# Tuning a helical minibinder against a Sphingomonas DUF3168 protein

The starting design was a 70-residue minibinder that laid its second and third helices against a DUF3168 domain-containing protein from Sphingomonas.

Target: MTDLTGAVQRALFAALSPVGGLPPVYSEVPIGANDLPEYPFTLLGDDQVTEVGGKDASIEEHTVAIHVIYQSTTKLTVRAAQDLVKGALHLQPITAAGAKLSNPTFQSGNLVLMDDGATYVGTQNFKLFAQPAG

Starting binder: SLEELLEEMEELLEEADGKASERFRSFMEIMYSQMRSFLENGPGDEEEEQSFMSFMRSLISSIRKRLEQQ

Folding the sequences together gives this model.
Amino acid sequence: MTDLTGAVQRALFAALSPVGGLPPVYSEVPIGANDLPEYPFTLLGDDQVTEVGGKDASIEEHTVAIHVIYQSTTKLTVRAAQDLVKGALHLQPITAAGAKLSNPTFQSGNLVLMDDGATYVGTQNFKLFAQPAG
Amino acid sequence: SLEELLEEMEELLEEADGKASERFRSFMEIMYSQMRSFLENGPGDEEEEQSFMSFMRSLISSIRKRLEQQ
Repeated sequence: MTDLTGAVQRALFAALSPVGGLPPVYSEVPIGANDLPEYPFTLLGDDQVTEVGGKDASIEEHTVAIHVIYQSTTKLTVRAAQDLVKGALHLQPITAAGAKLSNPTFQSGNLVLMDDGATYVGTQNFKLFAQPAG
Repeated sequence: SLEELLEEMEELLEEADGKASERFRSFMEIMYSQMRSFLENGPGDEEEEQSFMSFMRSLISSIRKRLEQQ
């Protein structure tokens, strides 16, 4: 059984981690020693998977959420981070051992300011296809 | 749905009582309050709701994992 979700996650991590100007990338919310999130951060969010192969079941469509989370900043700063994420992923090749991955395509994006008036949650959804390499 | 996420957070808050620090529980209560506020006031549009739910699913997963390690 090939772990395509793991491969997708590793590929996205590798694509985003070196991007200058982005906060550190995590696969889980980074809850620090003070029991609060380590703002700001970039988060590899939900991966919604649908089997889409015609003749075989090995082709998967992945819709992955990428979040940027900031506290006590400006809307413009968060939008700039979202632009960096889109630039790094949209129609750009990404790779991970064990999988053949299509270039991600940007599907949608949104930016929410929480009721505390201080925490921004930016979300962008990307779609890509994954199948085993061998 | 947002209602299902609220129920999950309620379960986690009950589990955290006696297991998690007061600071961590306060953080969880703040997030729960945000979820309720979003449900009661409604999102400005469907994309805002989806963004919030997507992040909250990830947050709930991280909280659950943290509590299981206690």

The binder's Phe55 rested on the target's strand residues Leu43, His67, Ile69 and Val121. Helix 2 reached the target's loops around Leu36 and Met114, while binder Arg57, Lys65 and Arg66 formed salt bridges with target Asp46, Glu28 and Asp35, respectively.

Every structure and binding effect here came from computation, not experiment. Each round made swaps in the template, meaning the best binder so far, and was compared with it.

## Round 1

The variant with phenylalanine 27 to asparagine and serine 62 to arginine was predicted to bind worse. Phe27 had covered the target's Leu36 and Pro37, which the smaller, polar asparagine only grazed. Arg62 kept the hydrogen bond to the backbone of target Val29 and added contact with Glu28 and Ile31. Lost hydrophobic contact was the likelier cause, though neither swap was tested alone.

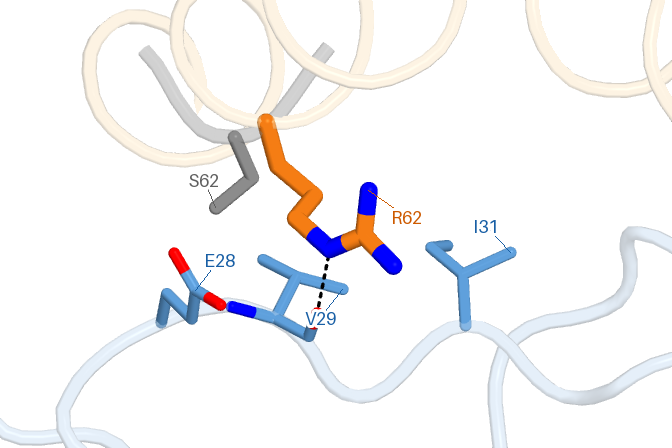
Serine 62 to arginine near target Glu28, Val29 and Ile31, with the old side chain gray, the new one orange and target residues blue. These views use one predicted model apiece and draw its polar contacts as dashes; some don't hold up in repeat predictions, and the text doesn't count them.

## Round 2

With serine 37 changed to tyrosine, the binder was expected to hold the target less strongly. The serine on helix 2 had hydrogen-bonded to target Asp115, whereas tyrosine merely leaned against it. The long ring probably carried its hydroxyl too far out to keep that bond.

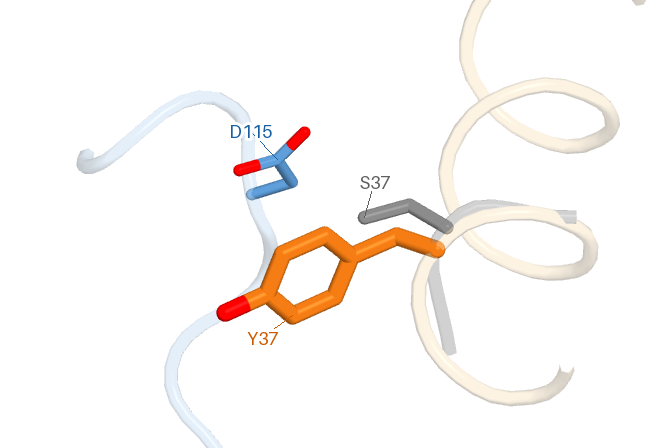
Serine 37 to tyrosine beside target Asp115.

## Round 3

This round combined arginine 23 to lysine, phenylalanine 24 to methionine, glutamine 34 to arginine and leucine 59 to histidine. Predicted binding was greatly diminished, and the variant could not be placed reliably. In the template, Arg23 and Gln34 had hydrogen-bonded to the target's backbone, while Phe24 and Leu59 touched target Asp35 and Val29. No single swap could be blamed.

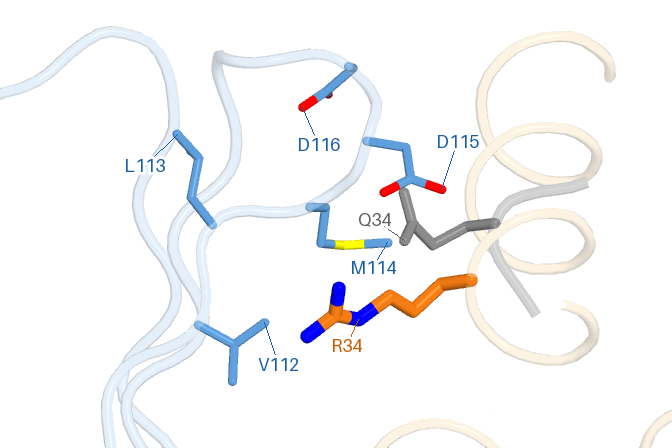
Glutamine 34 to arginine beside target residues Val112 through Asp116.

## Round 4

Changing glutamine 34 to phenylalanine made the modelled complex less stable. The ring lay against the target's Met114, Asp115 and Asp116, but could not replace glutamine's hydrogen bond to the Asp115 backbone. Binder Met31 also lost touch with Met114. This acidic loop seemed to suit a hydrogen-bonding partner better than hydrophobic bulk.

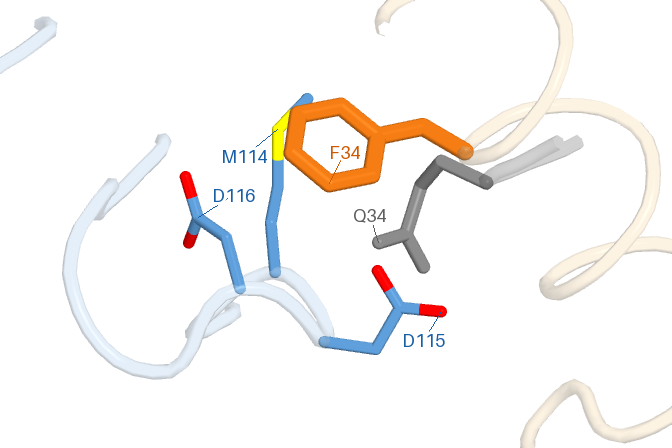
Glutamine 34 to phenylalanine with target Met114, Asp115 and Asp116.

## Round 5

In the glutamate 47 to lysine variant, the predicted interaction was roughly preserved, and the template stayed. The glutamate on helix 3 had only brushed target Ser108, Gly109 and Asn110, and lysine found no lasting partner. Charge apparently mattered little at this edge.

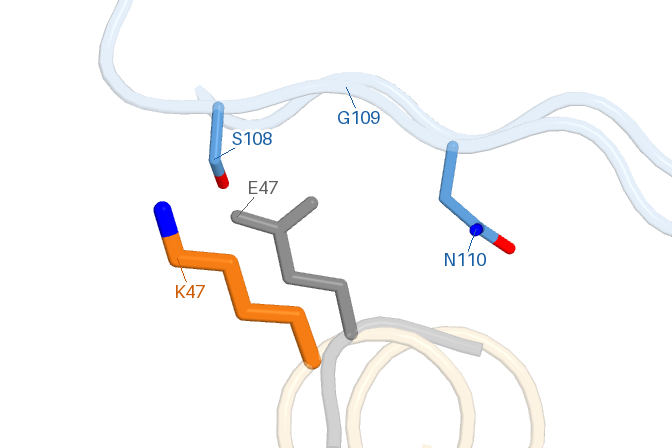
Glutamate 47 to lysine near target Ser108, Gly109 and Asn110.

## Round 6

Serine 51 to aspartate with serine 58 to lysine was computed to favor binding, and this became the template. Ser51 had simply touched target Thr123. Aspartate kept that contact and hydrogen-bonded to target Asn110 and Asn125, whose amides are natural donors for a carboxylate.

Ser58 had hardly reached the target, but lysine stretched across its Leu43 and Gly45 to hydrogen-bond with the Ser27 backbone. Both helix 3 swaps plausibly helped, though their shares could not be separated.

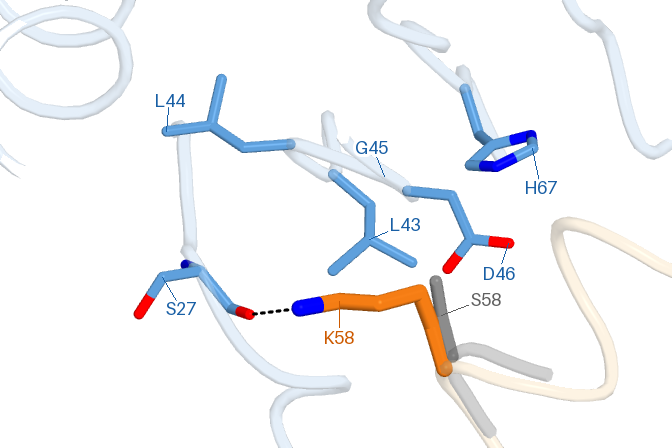
Serine 58 to lysine among target Ser27, Leu43, Gly45, Asp46 and His67.

## Round 7

The glutamine 34 to asparagine variant was predicted to bind better and was carried forward. Still touching target Met114, the shorter amide traded the bond to the Asp115 backbone for hydrogen bonds to both the backbone and side chain of Asp116. The binder's Phe55 also gained contact with Met114, and its Ser54 bonded to target His67. One methylene fewer may have let the helices seat more snugly.

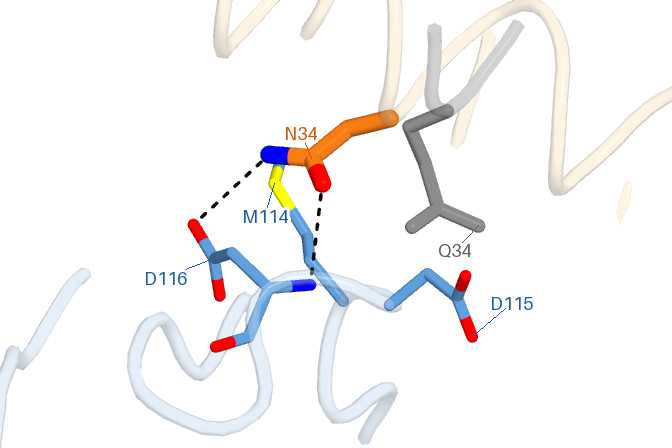
Glutamine 34 to asparagine with target Met114, Asp115 and Asp116.

## Round 8

Given phenylalanine 52 to tryptophan, methionine 56 to leucine, arginine 57 to lysine and leucine 59 to lysine, the binder was expected to bind far less strongly. No trustworthy binding arrangement emerged. Phe52 and, faintly, Met56 had touched target Met114, Arg57 had paired with Asp46, and Leu59 had met Val29. Crowding by tryptophan or a new charge beside valine might have hurt, but the cause remained unresolved.

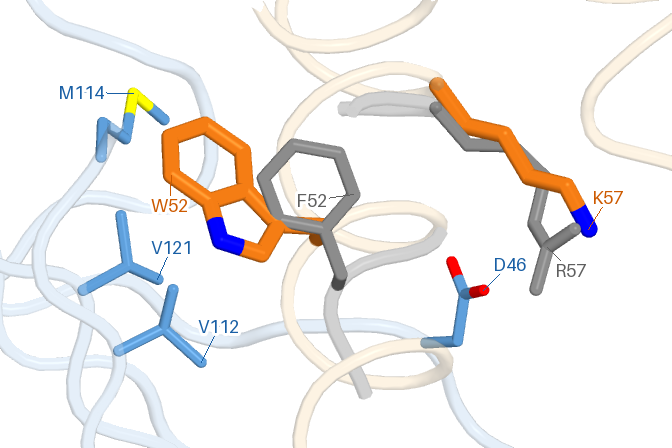
Phenylalanine 52 to tryptophan and arginine 57 to lysine, laid onto the template's pose near target Asp46, Val112, Met114 and Val121.

## Round 9

Here the swaps were arginine 23 to asparagine, asparagine 34 to histidine, phenylalanine 38 to asparagine and phenylalanine 55 to methionine. Computed binding fell sharply. Asn23 kept its hydrogen bond to the target backbone, but His34 gave up the bonds to target Asp116 for one to Asp115, which binder Ser37 no longer held. Asn38 lost target Val112, and Met55 lost Met114. Several of these losses could have added up.

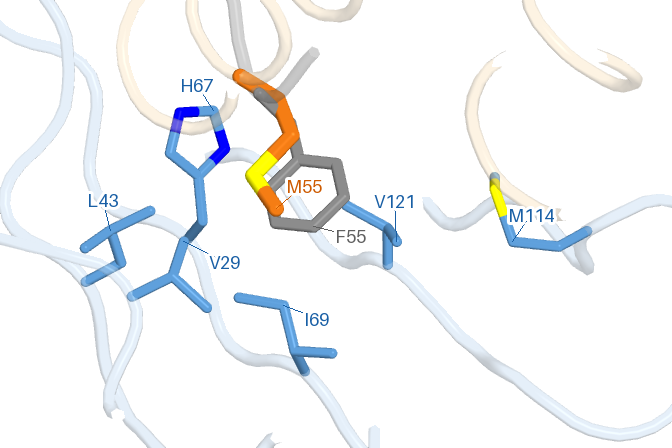
Phenylalanine 55 to methionine among target Val29, Leu43, His67, Ile69, Met114 and Val121.

## Round 10

With methionine 31 changed to glutamine, the modelled complex was about as stable as before, so the swap was not kept. Methionine had nestled against target Met114, and glutamine only skimmed it. That contact seemed dispensable, perhaps because the binder's Asn34, Phe52 and Phe55 also met Met114.

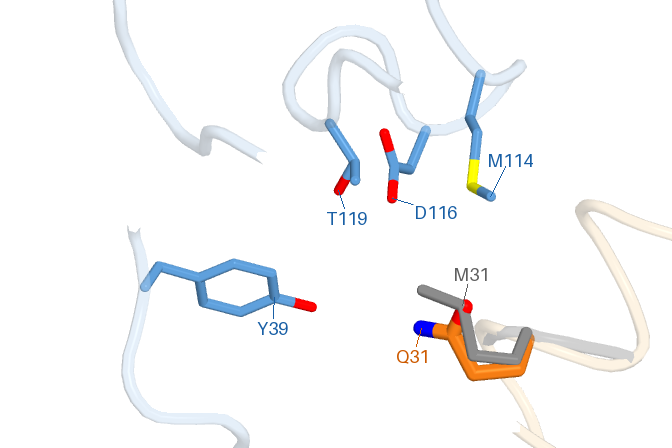
Methionine 31 to glutamine near target Tyr39, Met114, Asp116 and Thr119.

## Round 11

In the variant with isoleucine 30 to valine and arginine 66 to aspartate, the predicted interaction was greatly weakened. Arg66, near the end of helix 3, had formed a salt bridge with target Asp35 and hydrogen-bonded to the backbone of Ile31 and Gly32. Aspartate lost those bonds and put a negative charge beside Asp35. Val30 made somewhat fuller contact with target Asp116, so the charge reversal was the stronger suspect.

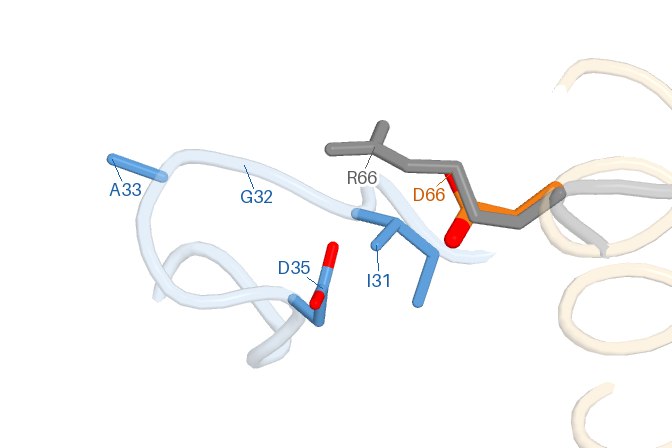
Arginine 66 to aspartate beside target Ile31, Gly32, Ala33 and Asp35.

## Round 12

Glycine 42 to tyrosine came out about neutral for predicted binding, leaving the template in place. The position lay in the binder loop between helices 2 and 3, where neither residue made lasting contact with the target.

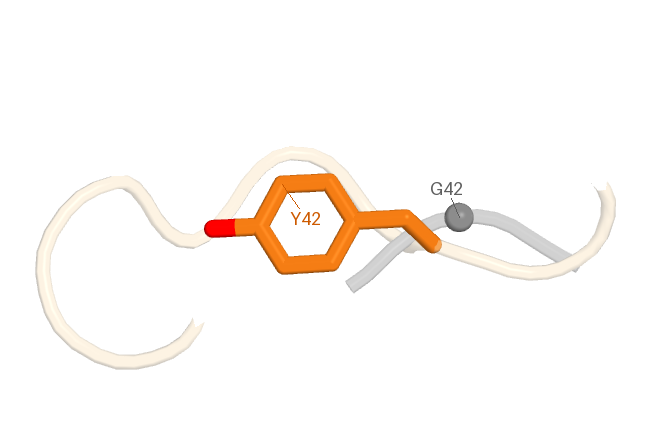
Glycine 42 to tyrosine, with no target residue close enough to draw.

## Round 13

The variant with phenylalanine 27 to alanine and phenylalanine 55 to glutamine was predicted to bind far worse and had no dependable placement. It removed both the ring on target Leu36 and Pro37 and the ring on the target's strands. A methyl group and a polar amide were probably poor covers for these largely hydrophobic patches.

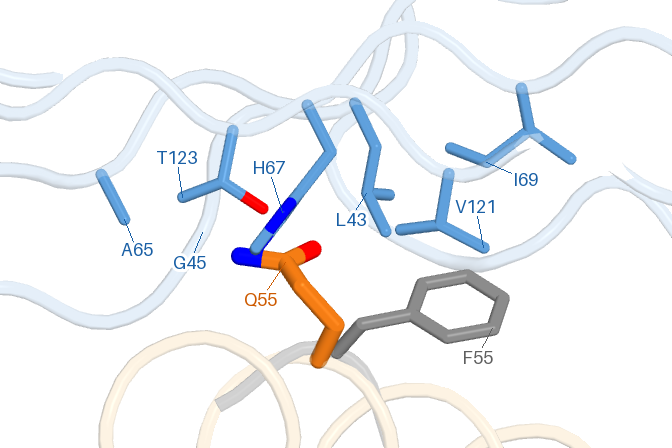
Phenylalanine 55 to glutamine, laid onto the template's pose near target Leu43, His67, Ile69 and Val121.

## Round 14

With phenylalanine 52 to leucine and phenylalanine 55 to isoleucine, the binder was expected to bind less strongly. Ile55 still met target Leu43, His67, Ile69 and Val121 but no longer reached Met114, which Leu52 only grazed. Binder Met31 lost it too. Being hydrophobic was apparently not enough, and the reach of one or both rings seemed to count.

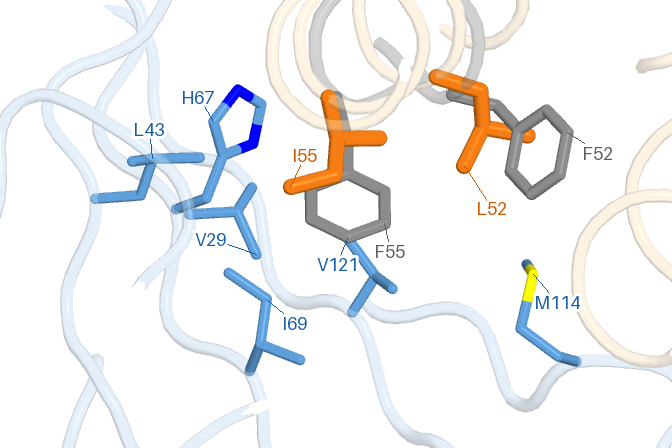
Phenylalanine 55 to isoleucine and phenylalanine 52 to leucine near target Leu43, His67, Ile69, Met114 and Val121.

## Round 15

Serine 33 to arginine left modelled binding essentially unaffected and was not adopted. Although next to the binder's Asn34 in sequence, neither side chain engaged the target steadily, so the added charge had no evident partner.

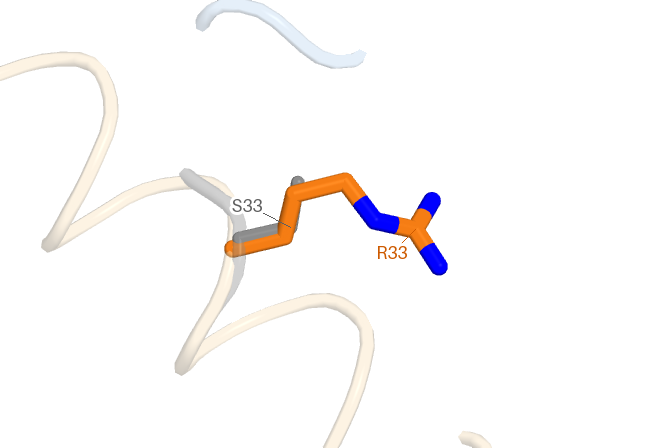
Serine 33 to arginine, with no target residue close enough to draw.

## Round 16

Together, glycine 42 to tyrosine, proline 43 to glycine, glutamate 47 to glutamine and serine 62 to alanine made the modelled complex more stable, and all were kept. The two loop positions stayed clear of the target, and Tyr42 alone had been neutral. Gln47 lost a hydrogen bond that glutamate had by then formed with target Ser108.

Ala62 gave up the bond to target Val29's backbone but touched both Val29 and Ile31. A small nonpolar group may suit that spot, although the contacts did not clearly explain the gain.

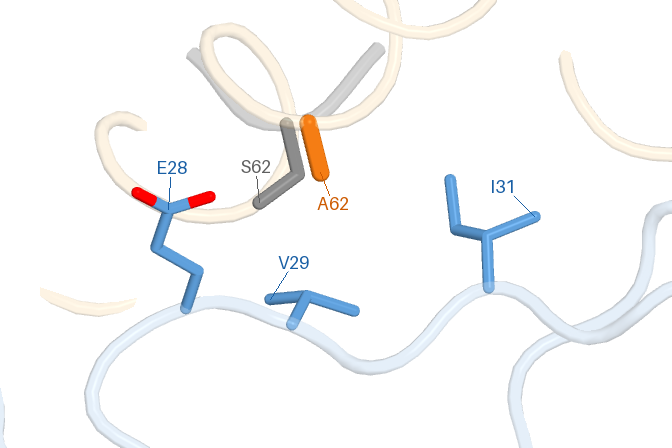
Serine 62 to alanine near target Glu28, Val29 and Ile31.

## What this target wants from a binder

The best design carried the swaps from rounds 6, 7 and 16. It was predicted to bind far better than the start, with a confidently modelled interface.

Final binder: SLEELLEEMEELLEEADGKASERFRSFMEIMYSNMRSFLENYGGDEQEEQDFMSFMRKLISAIRKRLEQQ

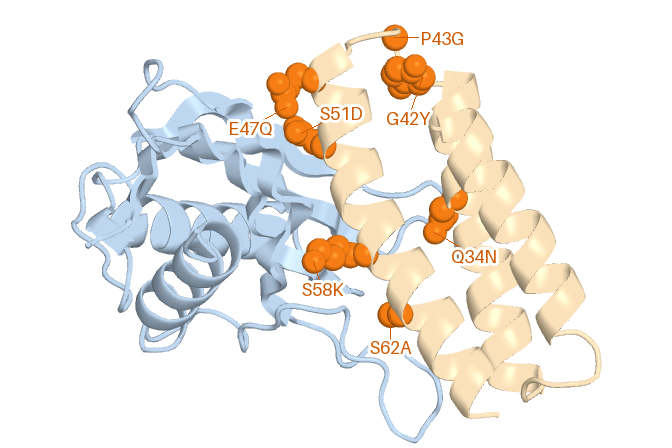
The final complex, with the target pale blue, the binder pale orange and side chains that differ from the start as orange spheres.

The predictions favored keeping phenylalanine at binder positions 27, 52 and 55, covering the target's Leu36 and Pro37, its Met114, and its strand patch around Leu43 and Ile69. That evidence came from combined swaps. Single swaps supported short hydrogen-bonding residues, Asn34 and Ser37, against the target's Asp115 and Asp116.

On helix 3, the better designs had Asp51 facing the target's asparagines and Lys58 reaching its backbone, with Ala62 in the best. They retained positive charges at 57, 65 and 66 opposite target acids. Binder positions 31, 33, 42 and 47 tolerated the single swaps tried.

The predictions argued against aromatic bulk at 34 or 37 and, less directly, against smaller or polar replacements for those phenylalanines or a negative charge facing target Asp35.